Client: A phenylalanine in a loop, flanked by a strand and a helix, marks the site on my target, a bacterial DUF4160 domain-containing protein. The binder is a nanobody, numbered sequentially along its chain.

Target: MPTVLNVFGYRFFFYSNDHDPPHIHVEKGNATAKFLLRPIELVKSKGFGAKDLKEIRKFIELYQLTLERSWNEYFDNK

Starting nanobody: EVQLVESGGGLVRAGGSLRLSCAASLRTTNISNPVMGWFRQDPGKEREFVAAINLNTGVASYPDSVKGRFTISKDNARNAVYLQMNNLKPEDTAVYYCAVHIIFAGTGRSKDYWGQGTQVTVSS

This is the structural model for those sequences.
Amino acid sequence: MPTVLNVFGYRFFFYSNDHDPPHIHVEKGNATAKFLLRPIELVKSKGFGAKDLKEIRKFIELYQLTLERSWNEYFDNK
Amino acid sequence: EVQLVESGGGLVRAGGSLRLSCAASLRTTNISNPVMGWFRQDPGKEREFVAAINLNTGVASYPDSVKGRFTISKDNARNAVYLQMNNLKPEDTAVYYCAVHIIFAGTGRSKDYWGQGTQVTVSS
């Protein structure tokens, strides 16, 4: 099961078969995005506007250590 | 269960300052990584992120529209945050909502909690 964190209307998750480098997927409604965690960098986006992507980046900054820990914990046991 | 108690809204002239306060009333639970902050919304517009701070790390984030004018600070003993709003502009007029996001330790589940909002009006 992918790891899920719901933050202020955004769903942050991993796919169960995700691969390095560490990253996070984000969705809201039909919009989706993928960001690297180290450094925080947008990889791809569909349906989000520029204002939304800036906000998502700010939330990733707020939760960066939690997201990195969740990635390591999930994939270290595989 | 979490309850949020907001205060500090009101009417101010452009160029003035206001200080918003929000305290979270937390039941005894195993809580990790609380993030508290403020969003604002005018009628007919989308909700806008204003400021947030991670209560564990002290990391704070702001959108460009308020950076340098607004400052969020925390008081972990009270699970509270304060938003100092300086050099206010008519564009800052909105209902300001306090919010907290909590991760429940052990389960990994998380949830958002929202205040009822406080009106800030900036007159020219």
């Amino acid at each position: 099961m992918p790891t899920v964190l719901n933050v202020f209307g955004y769903r942050f998750f991993f796919y169960s078969n995700d691969h390095d480098p560490p990253h996070i997927h984000v969705e809201k409604g039909n919009a989706t995005a993928k960001f690297l965690l180290r450094p925080i960098e947008l990889v791809k986006s569909k349906g989000f506007g520029a204002k939304d992507l800036k906000e998502i980046r700010k939330f990733i900054e707020l939760y960066q250590l939690t997201l990195e820990r969740s990635w390591n914990e999930y994939f270290d046991n595989k | 269960e979490v309850q949020l108690v907001e205060s500090g809204g009101g009417l101010v002239r452009a160029g003035g300052s206001l200080r918003l306060s929000c305290a979270a009333s937390l039941r005894t639970t195993n809580i990790s990584n609380p993030v508290m902050g403020w969003f604002r919304q005018d009628p007919g517009k989308e909700r806008e992120f204003v400021a947030a701070i991670n209560l564990n790390t002290g990391v704070a984030s702001y959108p460009d529209s308020v950076k340098g004018r607004f400052t969020i600070s925390k008081d972990n003993a009270r699970n509270a945050v304060y938003l100092q709003m300086n050099n206010l502009k008519p564009e800052d007029t909105a209902v300001y909502y306090c919010a907290v996001h909590i991760i429940f330790a052990g389960t990994g589940r998380s949830k958002d909690y929202w205040g009822q909002g406080t009106q800030v009006t900036v007159s020219s």

Consultant: That is the target's F8. The strand carries V4 to V7, and the helical face includes K58, E61, L62 and Y63. Every structure and binding outcome here is predicted by computation, and none is measured. Each variant is compared with the parent, the best design so far.

Client: What does D112W do in the binder's CDR3?

Consultant: It is predicted to impair binding. D112 lies against the target's F8 and hydrogen-bonds to its backbone. Tryptophan keeps the contact but loses the bond, and the pose shifts, costing the binder's F39 and F49 contacts with the helix. Extra aromatic surface seems a poor exchange for that polar anchor.

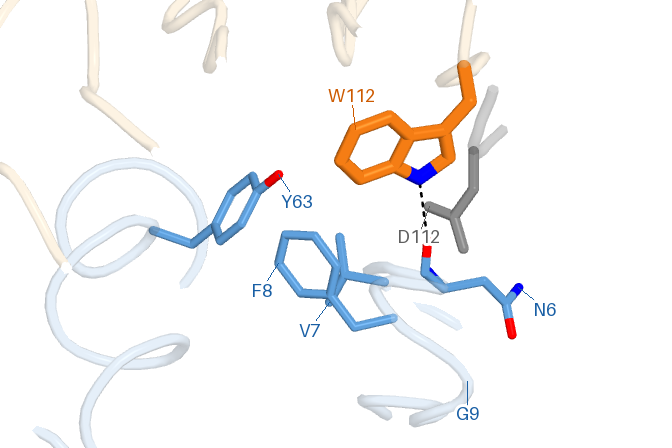
D112W near target N6, V7, F8, G9 and Y63, with the old side chain gray, the new one orange and target residues blue. Each close-up shows one of several predicted models, with close polar atoms joined by dashes; the discussion ignores those that don't recur across predictions.

Client: And S110I, in the same loop?

Consultant: That is expected to hurt badly. The binder's S110 hydrogen-bonds to the backbone of target N6, whereas with isoleucine no reliable pose emerges. A branched hydrocarbon cannot make that side-chain bond, which may explain the loss.

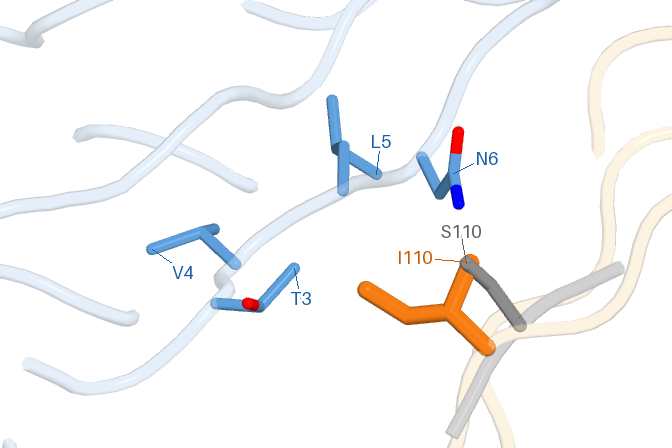
S110I beside target T3, V4, L5 and N6.

Client: How about H101S, also in CDR3?

Consultant: Predicted binding is about the same. Histidine touches the target's L5, V7, F8 and Y63, and hydrogen-bonds to Y63 and the N6 backbone. Serine keeps only the contacts with V7 and F8, while the binder's D112 picks up V7. The contacts do not explain why losing so much costs so little.

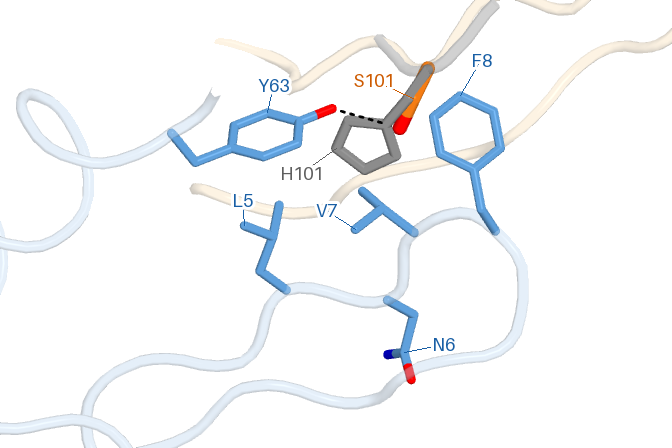
H101S among target L5, N6, V7, F8 and Y63.

Client: What about F104Y, further along CDR3?

Consultant: It leaves predicted binding essentially unchanged. Neither ring makes lasting contact with the target, so the added hydroxyl has no evident partner. The parent stays.

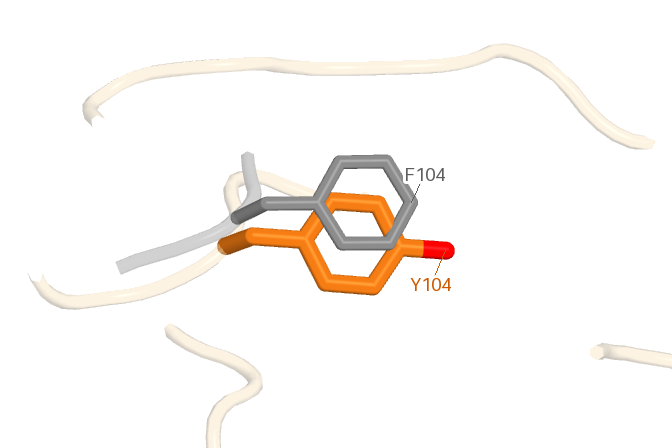
F104Y, with no target residue close enough to draw.

Client: What happens with D112G?

Consultant: This variant is a poorer predicted binder. Glycine gives up both the packing against target F8 and the bond to its backbone. Tryptophan loses that bond too, so it is probably what makes aspartate useful here.

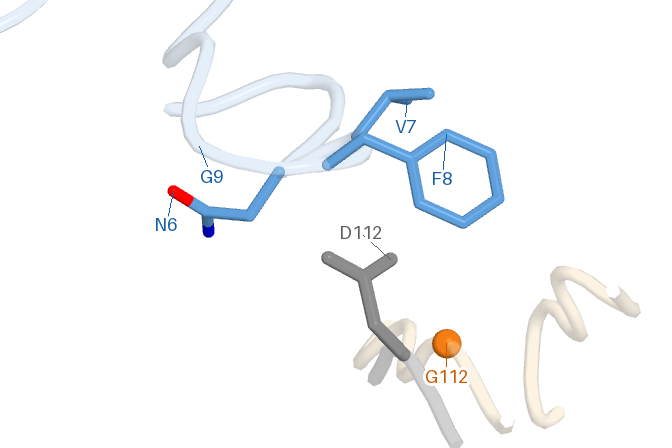
D112G near target N6, V7, F8 and G9.

Client: And S110N?

Consultant: The mutation is predicted to improve binding. Asparagine keeps serine's hydrogen bond to the target's N6 backbone, adds a bond to the V4 backbone and rests against L5, although the binder's F49 loses touch with K58. An amide can both donate and accept hydrogen bonds, which suits the exposed backbone of a strand. This variant becomes the parent.

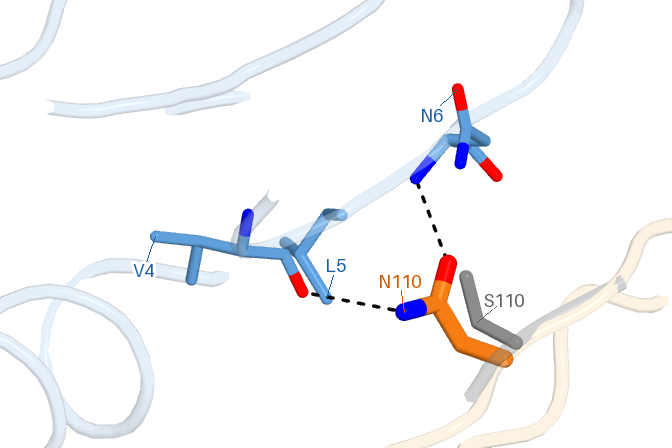
S110N beside target V4, L5 and N6.

Client: How does A99S fare, at the base of CDR3?

Consultant: It is expected to hurt. Both alanine and serine touch target F8, but the binder's H101 loses its contact with that ring, and the salt bridge from binder E48 to target K51 disappears. A hydroxyl may sit less comfortably than a methyl in this nonpolar spot.

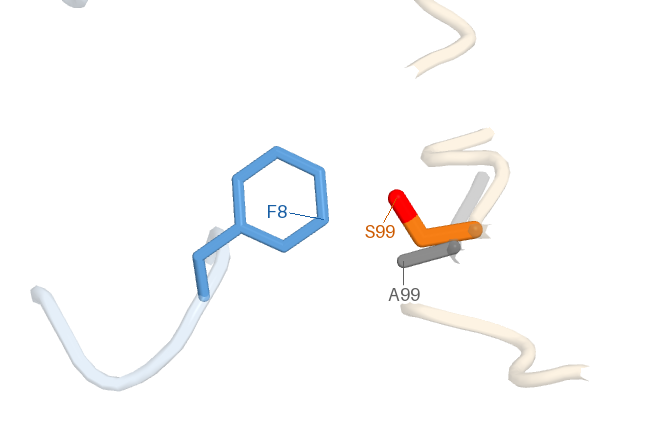
A99S beside target F8.

Client: What of V59L, in CDR2?

Consultant: It gives a better predicted binder. Valine only grazes the target's E61 and L62, while leucine settles against both. Its longer reach probably closes a gap to the helix. V59L is carried forward alongside S110N.

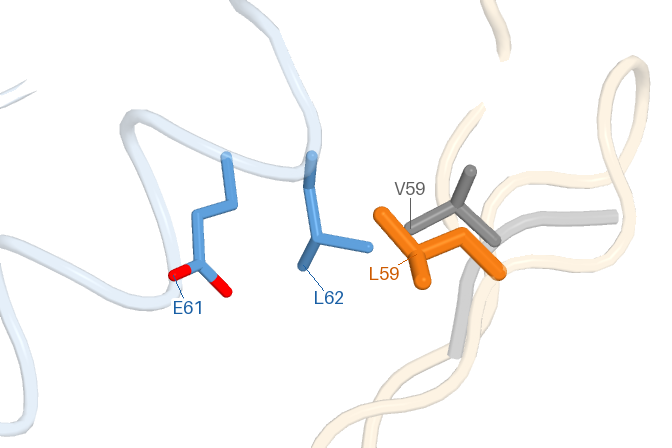
V59L beside target E61 and L62.

Client: What does N110S do in that parent?

Consultant: Going back to serine is predicted to impair binding. The bond to the target's N6 backbone survives, but the V4 bond and the L5 contact go. Serine appears too short to engage as much of the strand.

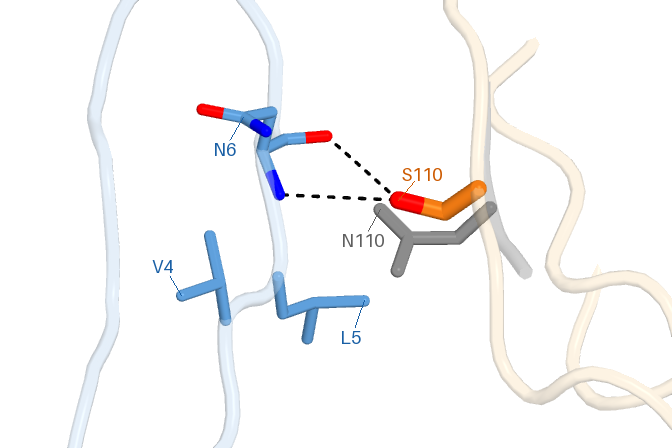
N110S beside target V4, L5 and N6.

Client: And N110L?

Consultant: It is a far poorer predicted binder. Asparagine's bonds to the target's V4 and N6 give way to a complex that cannot be placed with confidence. Leucine is close to asparagine in size, so the missing polar group is the likelier cause.

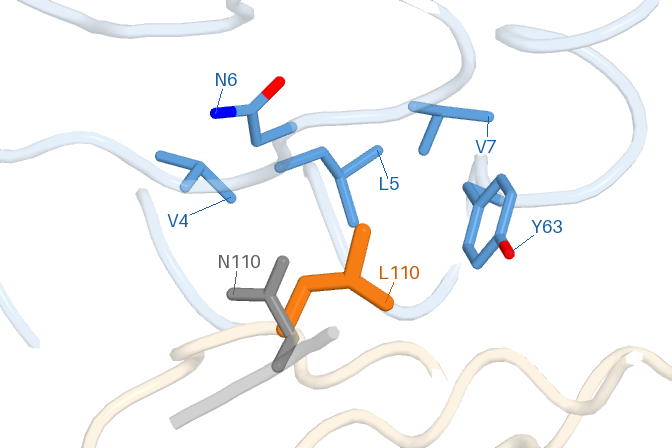
N110L near target V4, L5, N6, V7 and Y63.

Client: What about N110I?

Consultant: Isoleucine is expected to hurt severely, as it does in the starting design. Again there is no dependable pose, so no new contacts can be described. Presumably it leaves the target's strand backbone without the partner that asparagine supplies.

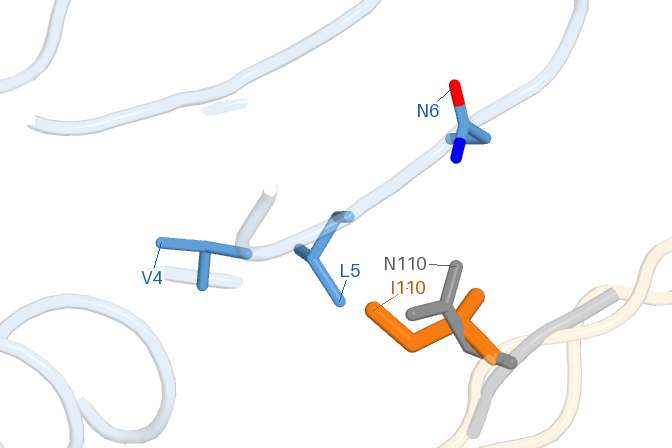
N110I laid onto the earlier design's pose, beside target V4, L5 and N6.

Client: How does I103V do, in CDR3?

Consultant: The mutation is predicted to impair binding. Isoleucine packs against the target's L5, and valine, a carbon shorter, hardly reaches it. This hydrophobic contact seems to need the extra length.

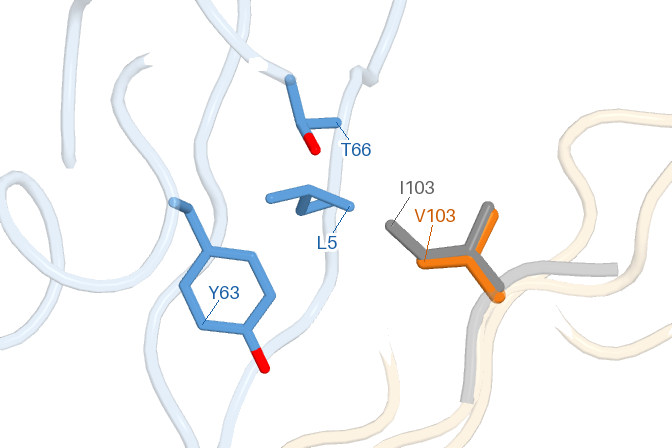
I103V near target L5, Y63 and T66.

Client: And N110D?

Consultant: Predicted binding holds roughly level. Aspartate loses the bond to the target's V4 backbone but keeps the N6 bond and the L5 contact. Since serine lacks the L5 contact and does less well, that pairing may matter more than the V4 bond. The parent keeps asparagine.

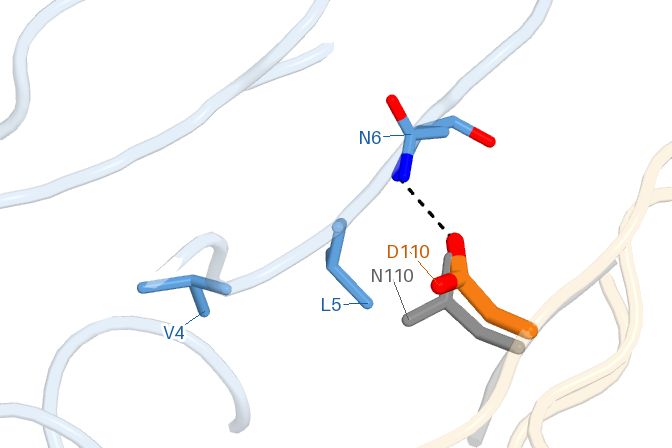
N110D beside target V4, L5 and N6.

Client: What about T29S, in CDR1?

Consultant: No real change in binding is expected. Neither threonine nor serine has a consistent contact with the target, so removing the methyl takes nothing evident from the interface.

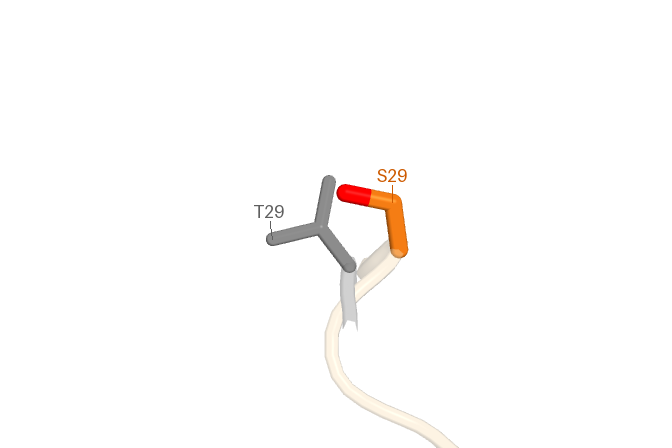
T29S, with no target residue close enough to draw.

Client: How about S61V, in CDR2?

Consultant: That is expected to help. In the parent, serine touches only the target's L62. Valine contacts both K58 and L62, and the binder's V35 now meets L62 too. A small hydrophobic side chain plausibly fits the leucine and the lysine's hydrocarbon stem better than a hydroxyl does. S61V joins the parent.

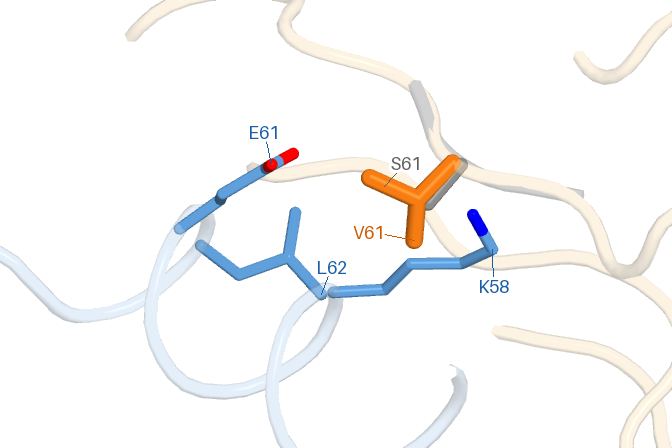
S61V near target K58, E61 and L62.

Client: What does N110Y do?

Consultant: It is predicted to impair binding sharply. Tyrosine lies against the target's L5 and N6 but makes neither of asparagine's backbone bonds. The binder's L59 also loses L62, and a bond gained between binder N33 and target T66 does not compensate. Tyrosine's hydroxyl is probably held too far out to serve the strand.

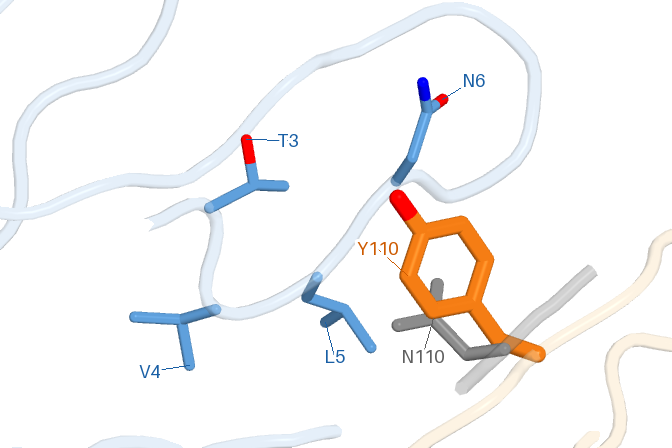
N110Y beside target T3, V4, L5 and N6.

Client: And P34M, in CDR1?

Consultant: The variant is about equal to the parent as a predicted binder. Neither proline nor methionine keeps contact with the target. The binder's V35 and L59 lose their packing on target L62, and the contacts do not show why that goes unpenalized. The mutation is not kept.

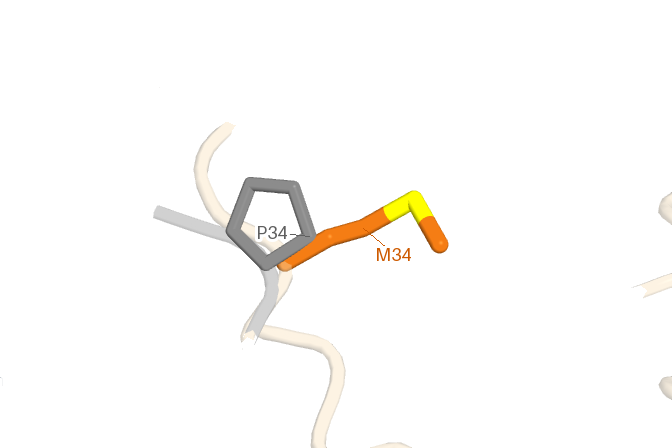
P34M, with no target residue close enough to draw.

Client: Which design comes out best overall?

Consultant: V59L/S61V/S110N, a far better predicted binder than the start, with a confidently modelled interface.

Final nanobody: EVQLVESGGGLVRAGGSLRLSCAASLRTTNISNPVMGWFRQDPGKEREFVAAINLNTGLAVYPDSVKGRFTISKDNARNAVYLQMNNLKPEDTAVYYCAVHIIFAGTGRNKDYWGQGTQVTVSS

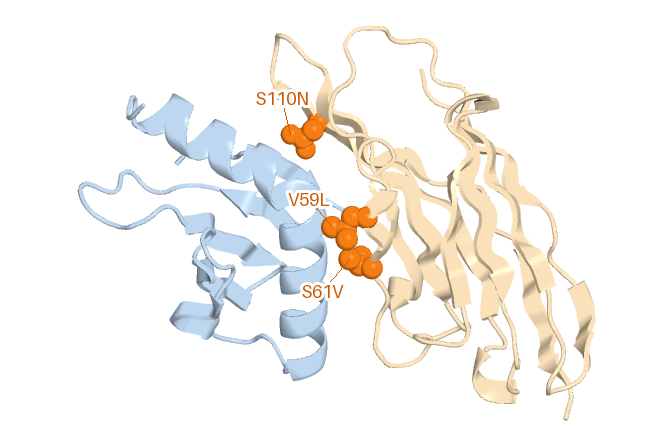
The whole final complex, with the target pale blue, the binder pale orange and the side chains that differ from the start as orange spheres.

Client: So what does this target want from a binder?

Consultant: Along the target's V4 to N6 strand, the predictions favor a compact polar side chain at binder position 110, asparagine or aspartate, that bonds to the backbone while touching L5. Beside it, they favor isoleucine over valine at 103 to reach L5.

Around target F8, they favor aspartate at binder 112 for the backbone bond and alanine over serine at 99. The binder's F39 and W114 also enclose the ring, though neither is varied. H101 is well connected, yet serine does about as well there.

On the helix, they favor hydrophobic cover for target L62, with leucine at binder 59 also reaching E61 and valine at 61 reaching K58. Salt bridges from binder E48 and D64 to target K51 and K54 are modelled too, but their worth is untested.

The mutations tried at binder 29, 34 and 104, which make no lasting contact, offer no predicted gain. Above all, the predictions argue against trading a bond to the target's backbone for bulk, as with leucine, isoleucine or tyrosine at 110 and tryptophan at 112.